Biochemist: The target is the bacterial large ribosomal subunit protein uL23: MDLDQVIIKPVITEKSTLIRDKQNKYVFIVDKKADKISIYKAIKNMFNVSPLKINVINVGGKLKRVRYKYGFTSSFKKAVITLKKGDKIAIFEGV

The starting nanobody, numbered sequentially, is: DVQLVESGGGLVQPGGSLRLSCAASESISRFSMLAWYRQGPGEQRELVAVIFRSGYIRYADSVKGRFTISRDNAKNMVYLLMSNLRPEDTAVYYCNRGSYGPWGQGTQVTVSS

Here is the predicted structure of the unmutated complex.
């Protein structure tokens, strides 16, 4: 997998902001085919940091009813990136 | 592979404006993100602005409110509009897709009175 396709978007929520501020953890949506090694390399190259830990969470689609039909929401993969004390992704600070 | 060519740099007075351009050799719509980086004299390269495929945008604190990143997928172009430039913005600016790969030559921005 090309490293330029790994990271899809940051997750910016009240919860993700708290864990960034408290625990130096950053949350991204990543390509469903991405593994920890690919995620590590993508983060290192883009942000010039070396993650201490990467937790990957696969979130399955959910059955939802919209009017008279059922459908599944999209499944996606989250990555929770833990950085060393002193390392930061400055572009996400102060949200 | 994909080539990204930066242009639009130059010499400008403090408080001035420049628009940097990044031309891609193929469709940019497939990349998860496109970003501007800069490297000042004797410094490490730093991320300045990023635009994700989703449309989500982030800026370094040092440029918030002064710089605007945008893209035109039809023209395969990424832009950085820089306003209210300061001497500390002096650097070579690079466009990249945020993954390991070759850097272009960059475009020099010099802010000096």
């Amino acid at each position: 997998m090309d490293l330029d396709q790994v990271i899809i978007k940051p997750v910016i929520t009240e919860k993700s902001t708290l864990i960034r501020d408290k625990q130096n953890k950053y949350v991204f949506i990543v390509d469903k085919k991405a593994d920890k090694i690919s995620i590590y390399k993508a983060i290192k190259n883009m942000f010039n940091v070396s993650p201490l830990k990467i937790n990957v969470i696969n979130v399955g689609g959910k059955l939802k009813r919209v009017r008279y039909k059922y459908g599944f929401t999209s499944s996606f993969k989250k990555a929770v990136i833990t950085l060393k004390k002193g390392d930061k992704i400055a572009i996400f600070e102060g949200v | 592979d994909v080539q990204l060519v930066e242009s639009g740099g130059g010499l400008v007075q403090p408080g001035g404006s420049l628009r940097l351009s990044c031309a891609a050799s193929e469709s940019i719509s497939r990349f998860s993100m496109l970003a501007w980086y800069r490297q000042g004299p004797g410094e490490q390269r730093e991320l300045v602005a990023v635009i994700f495929r989703s449309g989500y945008i982030r800026y370094a604190d040092s440029v918030k409110g002064r710089f605007t990143i945008s893209r035109d997928n039809a023209k395969n172009m990424v832009y950085l509009l820089m306003s209210n430039l300061r001497p500390e913005d002096t650097a070579v600016y690079y466009c990249n897709r945020g993954s390991y790969g070759p850097w272009g030559q960059g475009t020099q921005v010099t802010v000096s009175s």

Structural biologist: Every structure and effect here is predicted, and none rests on a binding measurement.

Biochemist: The first step combines p.Val50Leu in CDR2 with p.Gly98Asn and p.Ser99Asp in CDR3. Val50 rests on target Met46, while Gly98 and Ser99 only graze the area around target Asn45. Should I expect a boost in binding?

Structural biologist: Yes, a boost is likely, and this becomes the reference, the design to beat. Leu50 meets target Ile91, Asn98 covers Met46, and Asp99 lies against Phe47 while pairing backbones with Met46. Binder Tyr100 gains contacts too. CDR3 probably sits more snugly, though no single substitution can be credited.

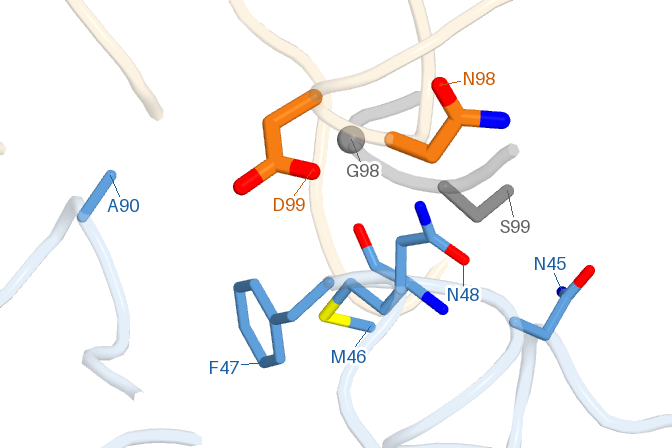
Substitutions p.Ser99Asp and p.Gly98Asn by target Asn45, Met46 and Phe47, with old side chains gray (overlaid on the new pose), new ones orange and target residues blue. In every panel, a dashed line is a polar contact in that particular model; a bond that most other predictions lack is treated as absent in the text.

Biochemist: In CDR1, Phe31 leans on target Asp4. Might the p.Phe31Trp variant be expected to bind more poorly?

Structural biologist: No; binding should be similar, so the reference stands. Trp31 hardly reaches Asp4, so its larger ring apparently buries little extra surface.

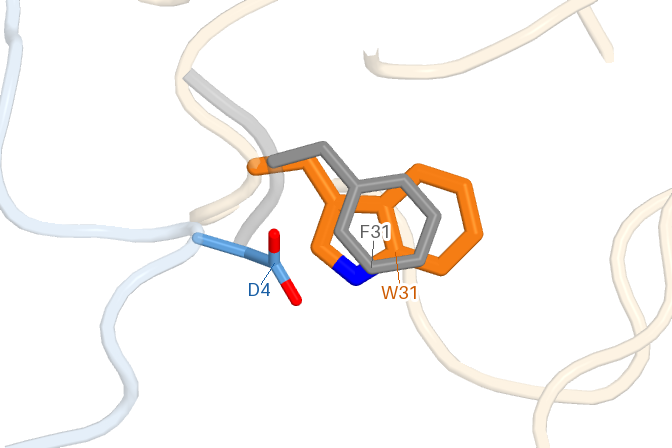
Substitution p.Phe31Trp near target Asp4.

Biochemist: Ser32 hydrogen-bonds to the backbone of target Asp4 and Ile7, Phe52 covers Lys9, Pro10 and Ile91, and Arg53 contacts Gln5 and Asp31. How's binding affected by p.Ser32Trp, p.Phe52Ile and p.Arg53Gln?

Structural biologist: Very negatively, by prediction, and we drop them. No reliable binding arrangement emerges. Crowding at 32, a lost ring at 52 or a lost charge at 53 could each be responsible.

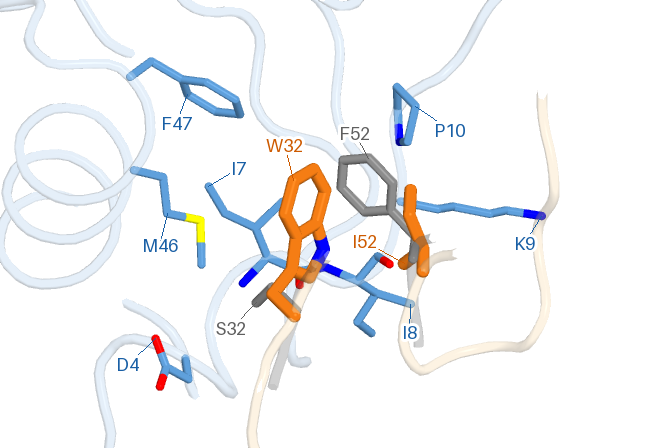
Substitutions p.Ser32Trp and p.Phe52Ile by target Asp4, Ile7, Lys9 and Pro10.

Biochemist: Arg30 forms a salt bridge with target Asp2 and touches Gln5, and Ser32 has those backbone bonds. Should I expect p.Arg30Gly with p.Ser32Ala to boost binding?

Structural biologist: Yes, that's the prediction, and both enter the reference. Gly30 just brushes target Asp4, and Ala32 nestles against it. Binder Arg53 switches to Asp4's backbone, Phe52 adds target Ile8, and framework Leu47 regains Ile91. Smaller CDR1 residues may let their neighbours settle better.

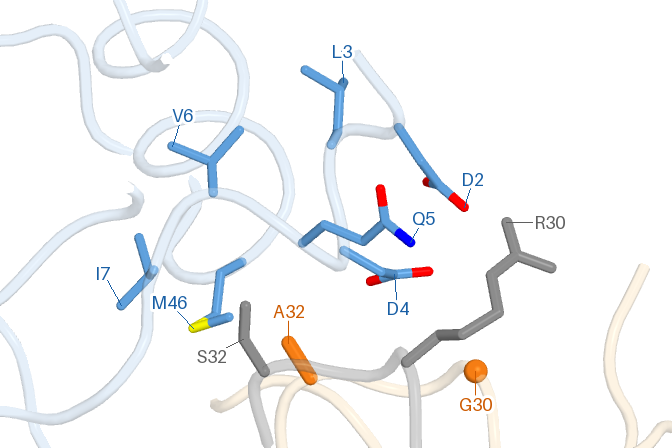
Substitutions p.Ser32Ala and p.Arg30Gly by target Asp2, Asp4, Gln5 and Ile7.

Biochemist: Phe52 now spans target Ile8, Lys9, Pro10 and Ile91. Might p.Phe52Glu be expected to weaken binding?

Structural biologist: Yes, far poorer binding is expected, with no convincing docked structure, so Phe52 stays. Despite the target's nearby lysine, this patch is largely nonpolar, and burying a carboxylate there is probably costly.

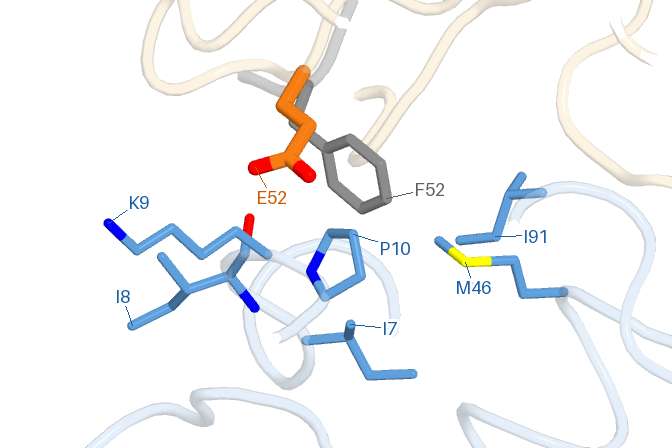
Substitution p.Phe52Glu by target Ile8, Lys9, Pro10 and Ile91.

Biochemist: In CDR3, Arg97 forms a salt bridge with target Asp4, while Asp99 touches Phe47 and bonds to Ala90's backbone. How's binding affected by p.Arg97Ser and p.Asp99Glu?

Structural biologist: Negatively, in the prediction, so neither is kept. Ser97 makes no lasting contact, while Glu99 reaches further, adding target Ile89 and the Ile91 backbone. Either the missing salt bridge or the longer, more flexible acid might explain it.

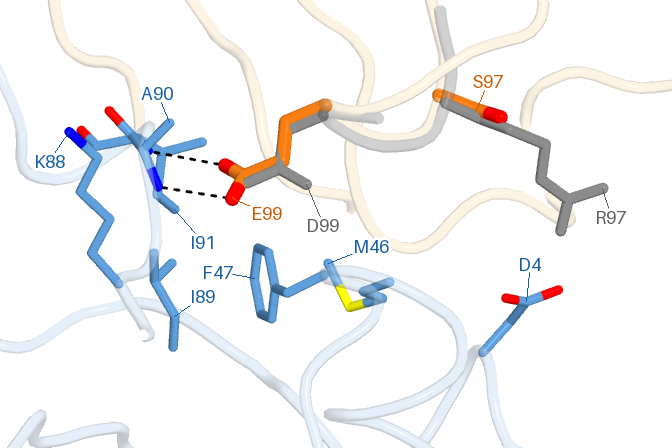
Substitutions p.Asp99Glu and p.Arg97Ser by target Asp4, Phe47, Ala90 and Ile91.

Biochemist: Tyr56 in CDR2 lies on target Lys9 and Pro10, Asn98 on Met46, and Tyr100 along Asn45 to Asn48, bonding to Asn45's backbone. Should I expect a boost from p.Tyr56Phe, p.Asn98Thr and p.Tyr100Val?

Structural biologist: No, expect a steep decline; the reference holds. Phe56 shifts to target Pro10 and Ile12, Thr98 keeps Met46, and Val100 retains only Asn48. The shrunken footprint at 100 is a plausible, unproven cause.

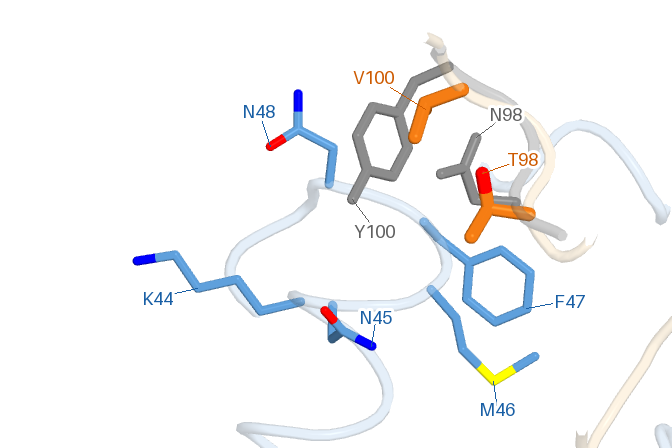
Substitutions p.Tyr100Val and p.Asn98Thr by target Asn45, Met46, Phe47 and Asn48.

Biochemist: Arg58 in CDR2 touches target Ile12 and bonds to Ile91's backbone. Might the p.Arg58Asn variant be expected to bind more poorly?

Structural biologist: No; it should bind better, and it becomes the reference. Asn58 only skims target Ile12 and Val95, while framework Asp61 gains contact with Val95. Removing a long cation may let the target's tail lie closer.

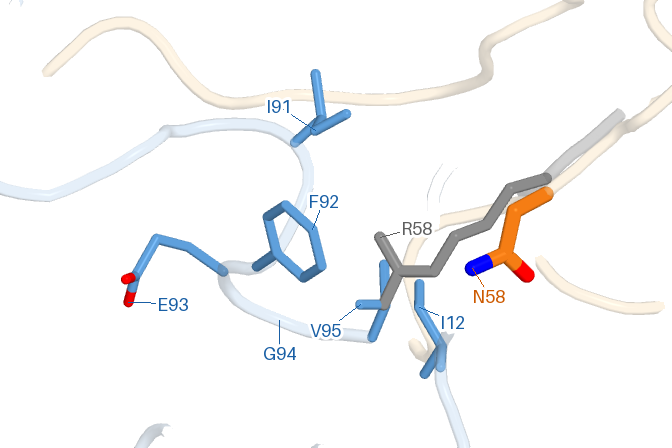
Substitution p.Arg58Asn by target Ile12, Ile91 and Val95.

Biochemist: Phe31 now scarcely touches target Asp4. How's binding affected by p.Phe31Tyr?

Structural biologist: It isn't, really, as modelled, so we keep Phe31. Tyr31 is just as marginal. Like the tryptophan, it suggests that the choice of ring matters little here.

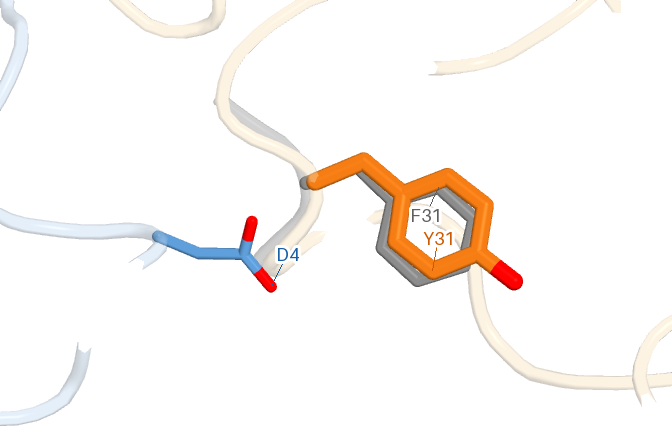
Substitution p.Phe31Tyr near target Asp4.

Biochemist: Ala32 sits on target Asp4, and Asn58 skims Ile12 and Val95. Should I expect p.Ala32Ser with p.Asn58Lys to boost binding?

Structural biologist: No, expect a large decline, and both are discarded. Ser32 recovers its bonds to target Asp4 and Ile7, and Lys58 bonds to the backbone of Ile91 and Glu93. However, binder Asp61 loses its backbone pairing with target Gly94. The new bonds may not repay the cost of shedding water and rearranging. Both positions also move against earlier favorable steps.

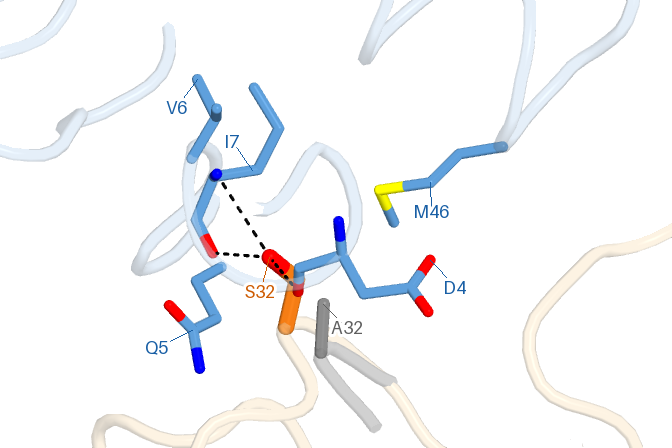
Substitution p.Ala32Ser by target Asp4 and Ile7.

Biochemist: Arg97 still has its salt bridge to target Asp4. Might p.Arg97His be expected to weaken binding?

Structural biologist: No; binding should be similar, and Arg97 stays. His97 has no persistent target contact, while binder Ala32 and Phe52 pick up target Met46. The bridge seems dispensable, or compensated, which casts some suspicion on Glu99 in the earlier pair.

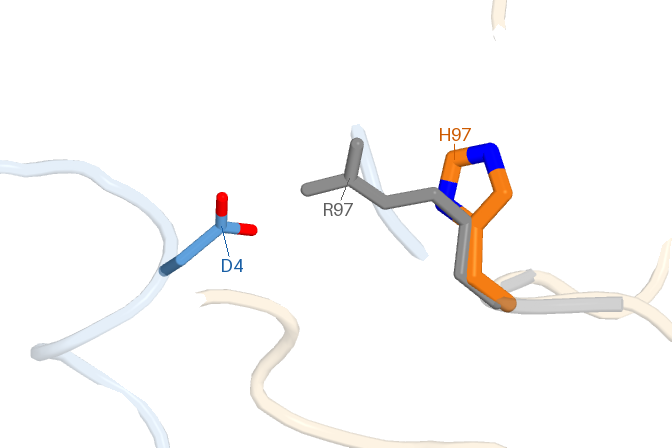
Substitution p.Arg97His near target Asp4.

Biochemist: Gly30 brushes target Asp4, and Tyr56 covers Lys9 and Pro10. How's binding affected by p.Gly30Tyr and p.Tyr56Asp?

Structural biologist: Very negatively, the prediction says, so the reference is unchanged. Tyr30 adds almost nothing, and Asp56 keeps target Lys9 but loses Pro10. Binder Phe52 and Asp61 lose contacts too. Aromatic rings suit proline, so losing that pairing may hurt, though position 30 could contribute.

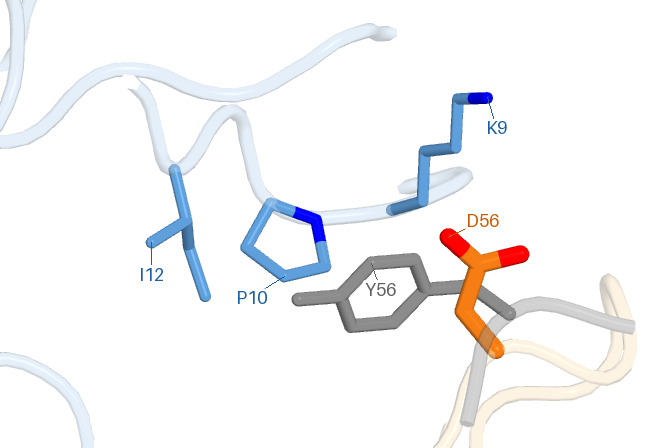
Substitution p.Tyr56Asp by target Lys9, Pro10 and Ile12.

Biochemist: Asn58 is peripheral, Asn98 rests on target Met46, and Tyr100 spans Asn45 to Asn48. Should I expect a boost from p.Asn58Asp, p.Asn98Val and p.Tyr100Ile?

Structural biologist: No, expect a severe decline; none is kept. The modelled placement is too uncertain for reading contacts. Two branched side chains might distort CDR3, or Asp58 might repel target Glu93.

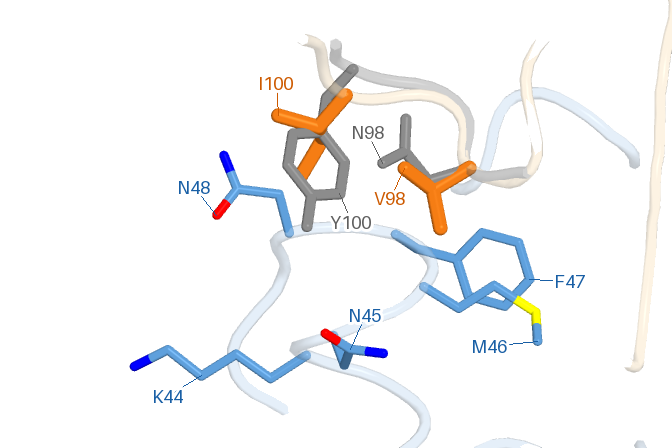
Substitutions p.Tyr100Ile and p.Asn98Val, overlaid on the reference pose, by target Asn45 to Asn48.

Biochemist: Leu50 touches target Ile91. Might the reversion p.Leu50Val be expected to bind more poorly?

Structural biologist: No; it should bind better, giving a new reference. Val50 still meets Ile91, while binder Ala32 gains target Met46 and binder Met33 gains Phe47. The shorter side chain probably lets this hydrophobic cluster close up. The first step's gain may therefore have come from CDR3, although the background has since changed.

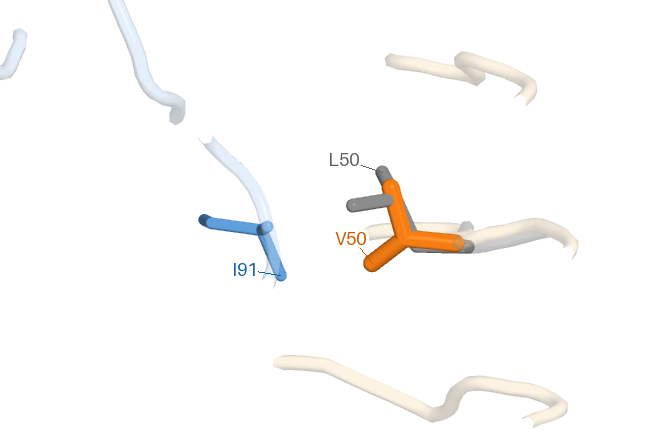
Substitution p.Leu50Val beside target Ile91.

Biochemist: Ala32 contacts target Asp4 and Met46, and Asp99 contacts Met46, Phe47 and Ala90. How's binding affected by p.Ala32Lys and p.Asp99Thr?

Structural biologist: Very negatively, as computed, with no dependable pose, so we drop both. Lysine may be too large for that niche, even beside an acid, and threonine may not reproduce aspartate's bond to Ala90's backbone.

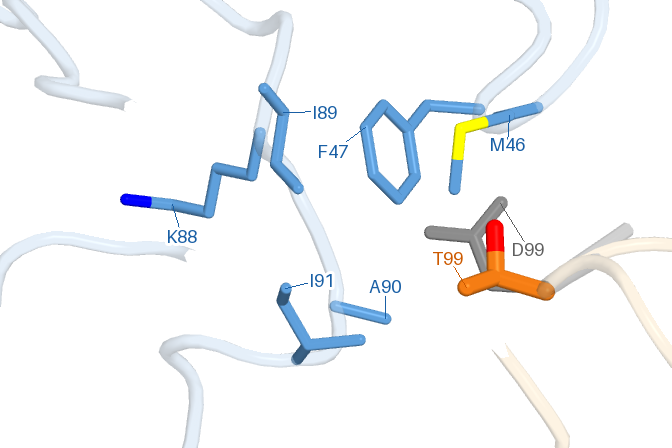
Substitution p.Asp99Thr by target Met46, Phe47 and Ala90.

Biochemist: Tyr100 lies across target Asn45, Met46, Phe47 and Asn48. Should I expect p.Tyr100Arg to boost binding?

Structural biologist: No, expect a sharp decline; Tyr100 stays. Arg100 hydrogen-bonds to Asn45 and touches Asn48, but loses Met46 and Phe47, and binder Asp99 loses its bond to target Ala90. This lone substitution suggests that polar bonds can't replace the ring's nonpolar coverage.

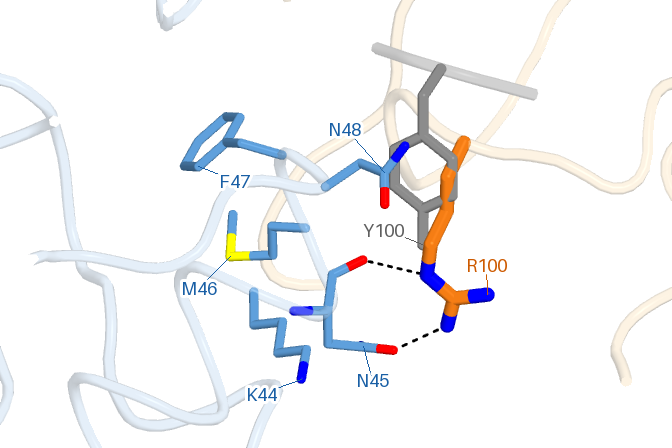
Substitution p.Tyr100Arg by target Asn45, Met46, Phe47 and Asn48.

Biochemist: Tyr56 covers target Lys9 and Pro10, and Asp99 bonds to the backbone of Met46 and Ala90. Might p.Tyr56Phe with p.Asp99Pro be expected to weaken binding?

Structural biologist: Yes, much poorer binding is expected, and neither carries forward. Phe56 again slides toward target Ile12, Pro99 barely reaches Met46 and Phe47, and binder Asn98 loses Met46. Proline lacks a backbone NH and restricts the loop, which could undo its pairing, but Phe56 may share the blame.

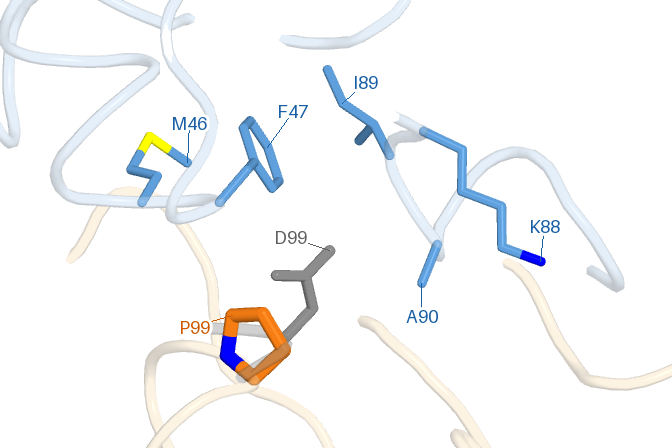
Substitution p.Asp99Pro by target Met46, Phe47 and Ala90.

Biochemist: Gly30 grazes target Asp4, and Tyr100 spans Asn45 to Asn48. How's binding affected by p.Gly30Ser and p.Tyr100Asn?

Structural biologist: Very negatively, by prediction, so the reference stands. Ser30 only brushes target Asp4 and Gln5, and Asn100 keeps just Asn48. Losing the ring is the likelier cause, since every variant without Tyr100 fares badly.

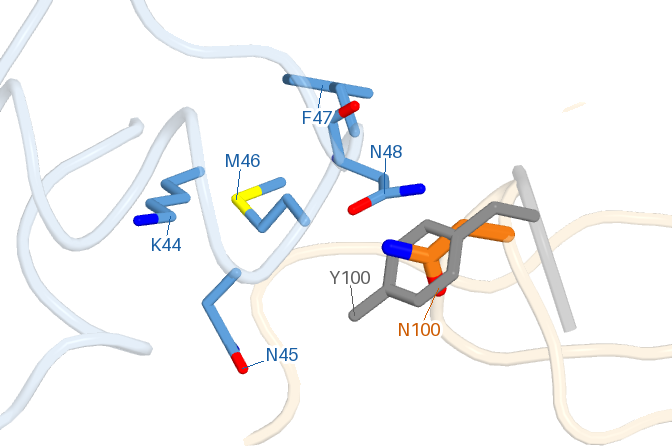
Substitution p.Tyr100Asn by target Asn45, Met46, Phe47 and Asn48.

Biochemist: Which design is best overall?

Structural biologist: The one from the p.Leu50Val step, predicted to bind far better than the start and with a confidently modelled interface. It carries p.Arg30Gly, p.Ser32Ala, p.Arg58Asn, p.Gly98Asn and p.Ser99Asp: DVQLVESGGGLVQPGGSLRLSCAASESISGFAMLAWYRQGPGEQRELVAVIFRSGYINYADSVKGRFTISRDNAKNMVYLLMSNLRPEDTAVYYCNRNDYGPWGQGTQVTVSS

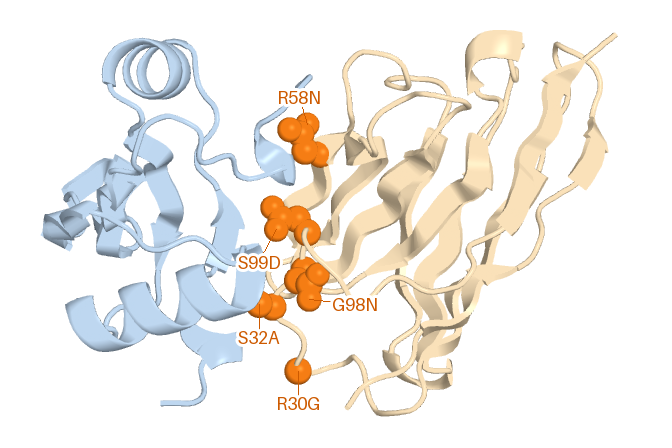
The whole final complex, with the target pale blue, the binder pale orange and side chains that differ from the start as orange spheres.

Biochemist: What does this target want from a binder?

Structural biologist: The predictions favor aromatic cover on two patches: binder Phe52, helped by Tyr56, over the target's Ile8 to Pro10 stretch, and Tyr100 across target Asn45 to Asn48. Between them, binder Met33, Leu47 and Val50 supply nonpolar contact around target Ile91, with valine preferred to leucine at 50. Binder Asn98 and Asp99 hold CDR3 against target Met46, Phe47 and Ala90.

They also favor small residues at binder positions 30 and 32, and short, neutral asparagine at 58, whereas the ring type at 31 and the salt bridge from 97 matter little. Avoid an acid at 52 or losing the ring at 100. Be wary of bulk at 32, long cations at 58, and replacing Tyr56 or Asp99, though much of that evidence comes from combined substitutions. Here, close nonpolar fit predicts better binding more reliably than extra hydrogen bonds do.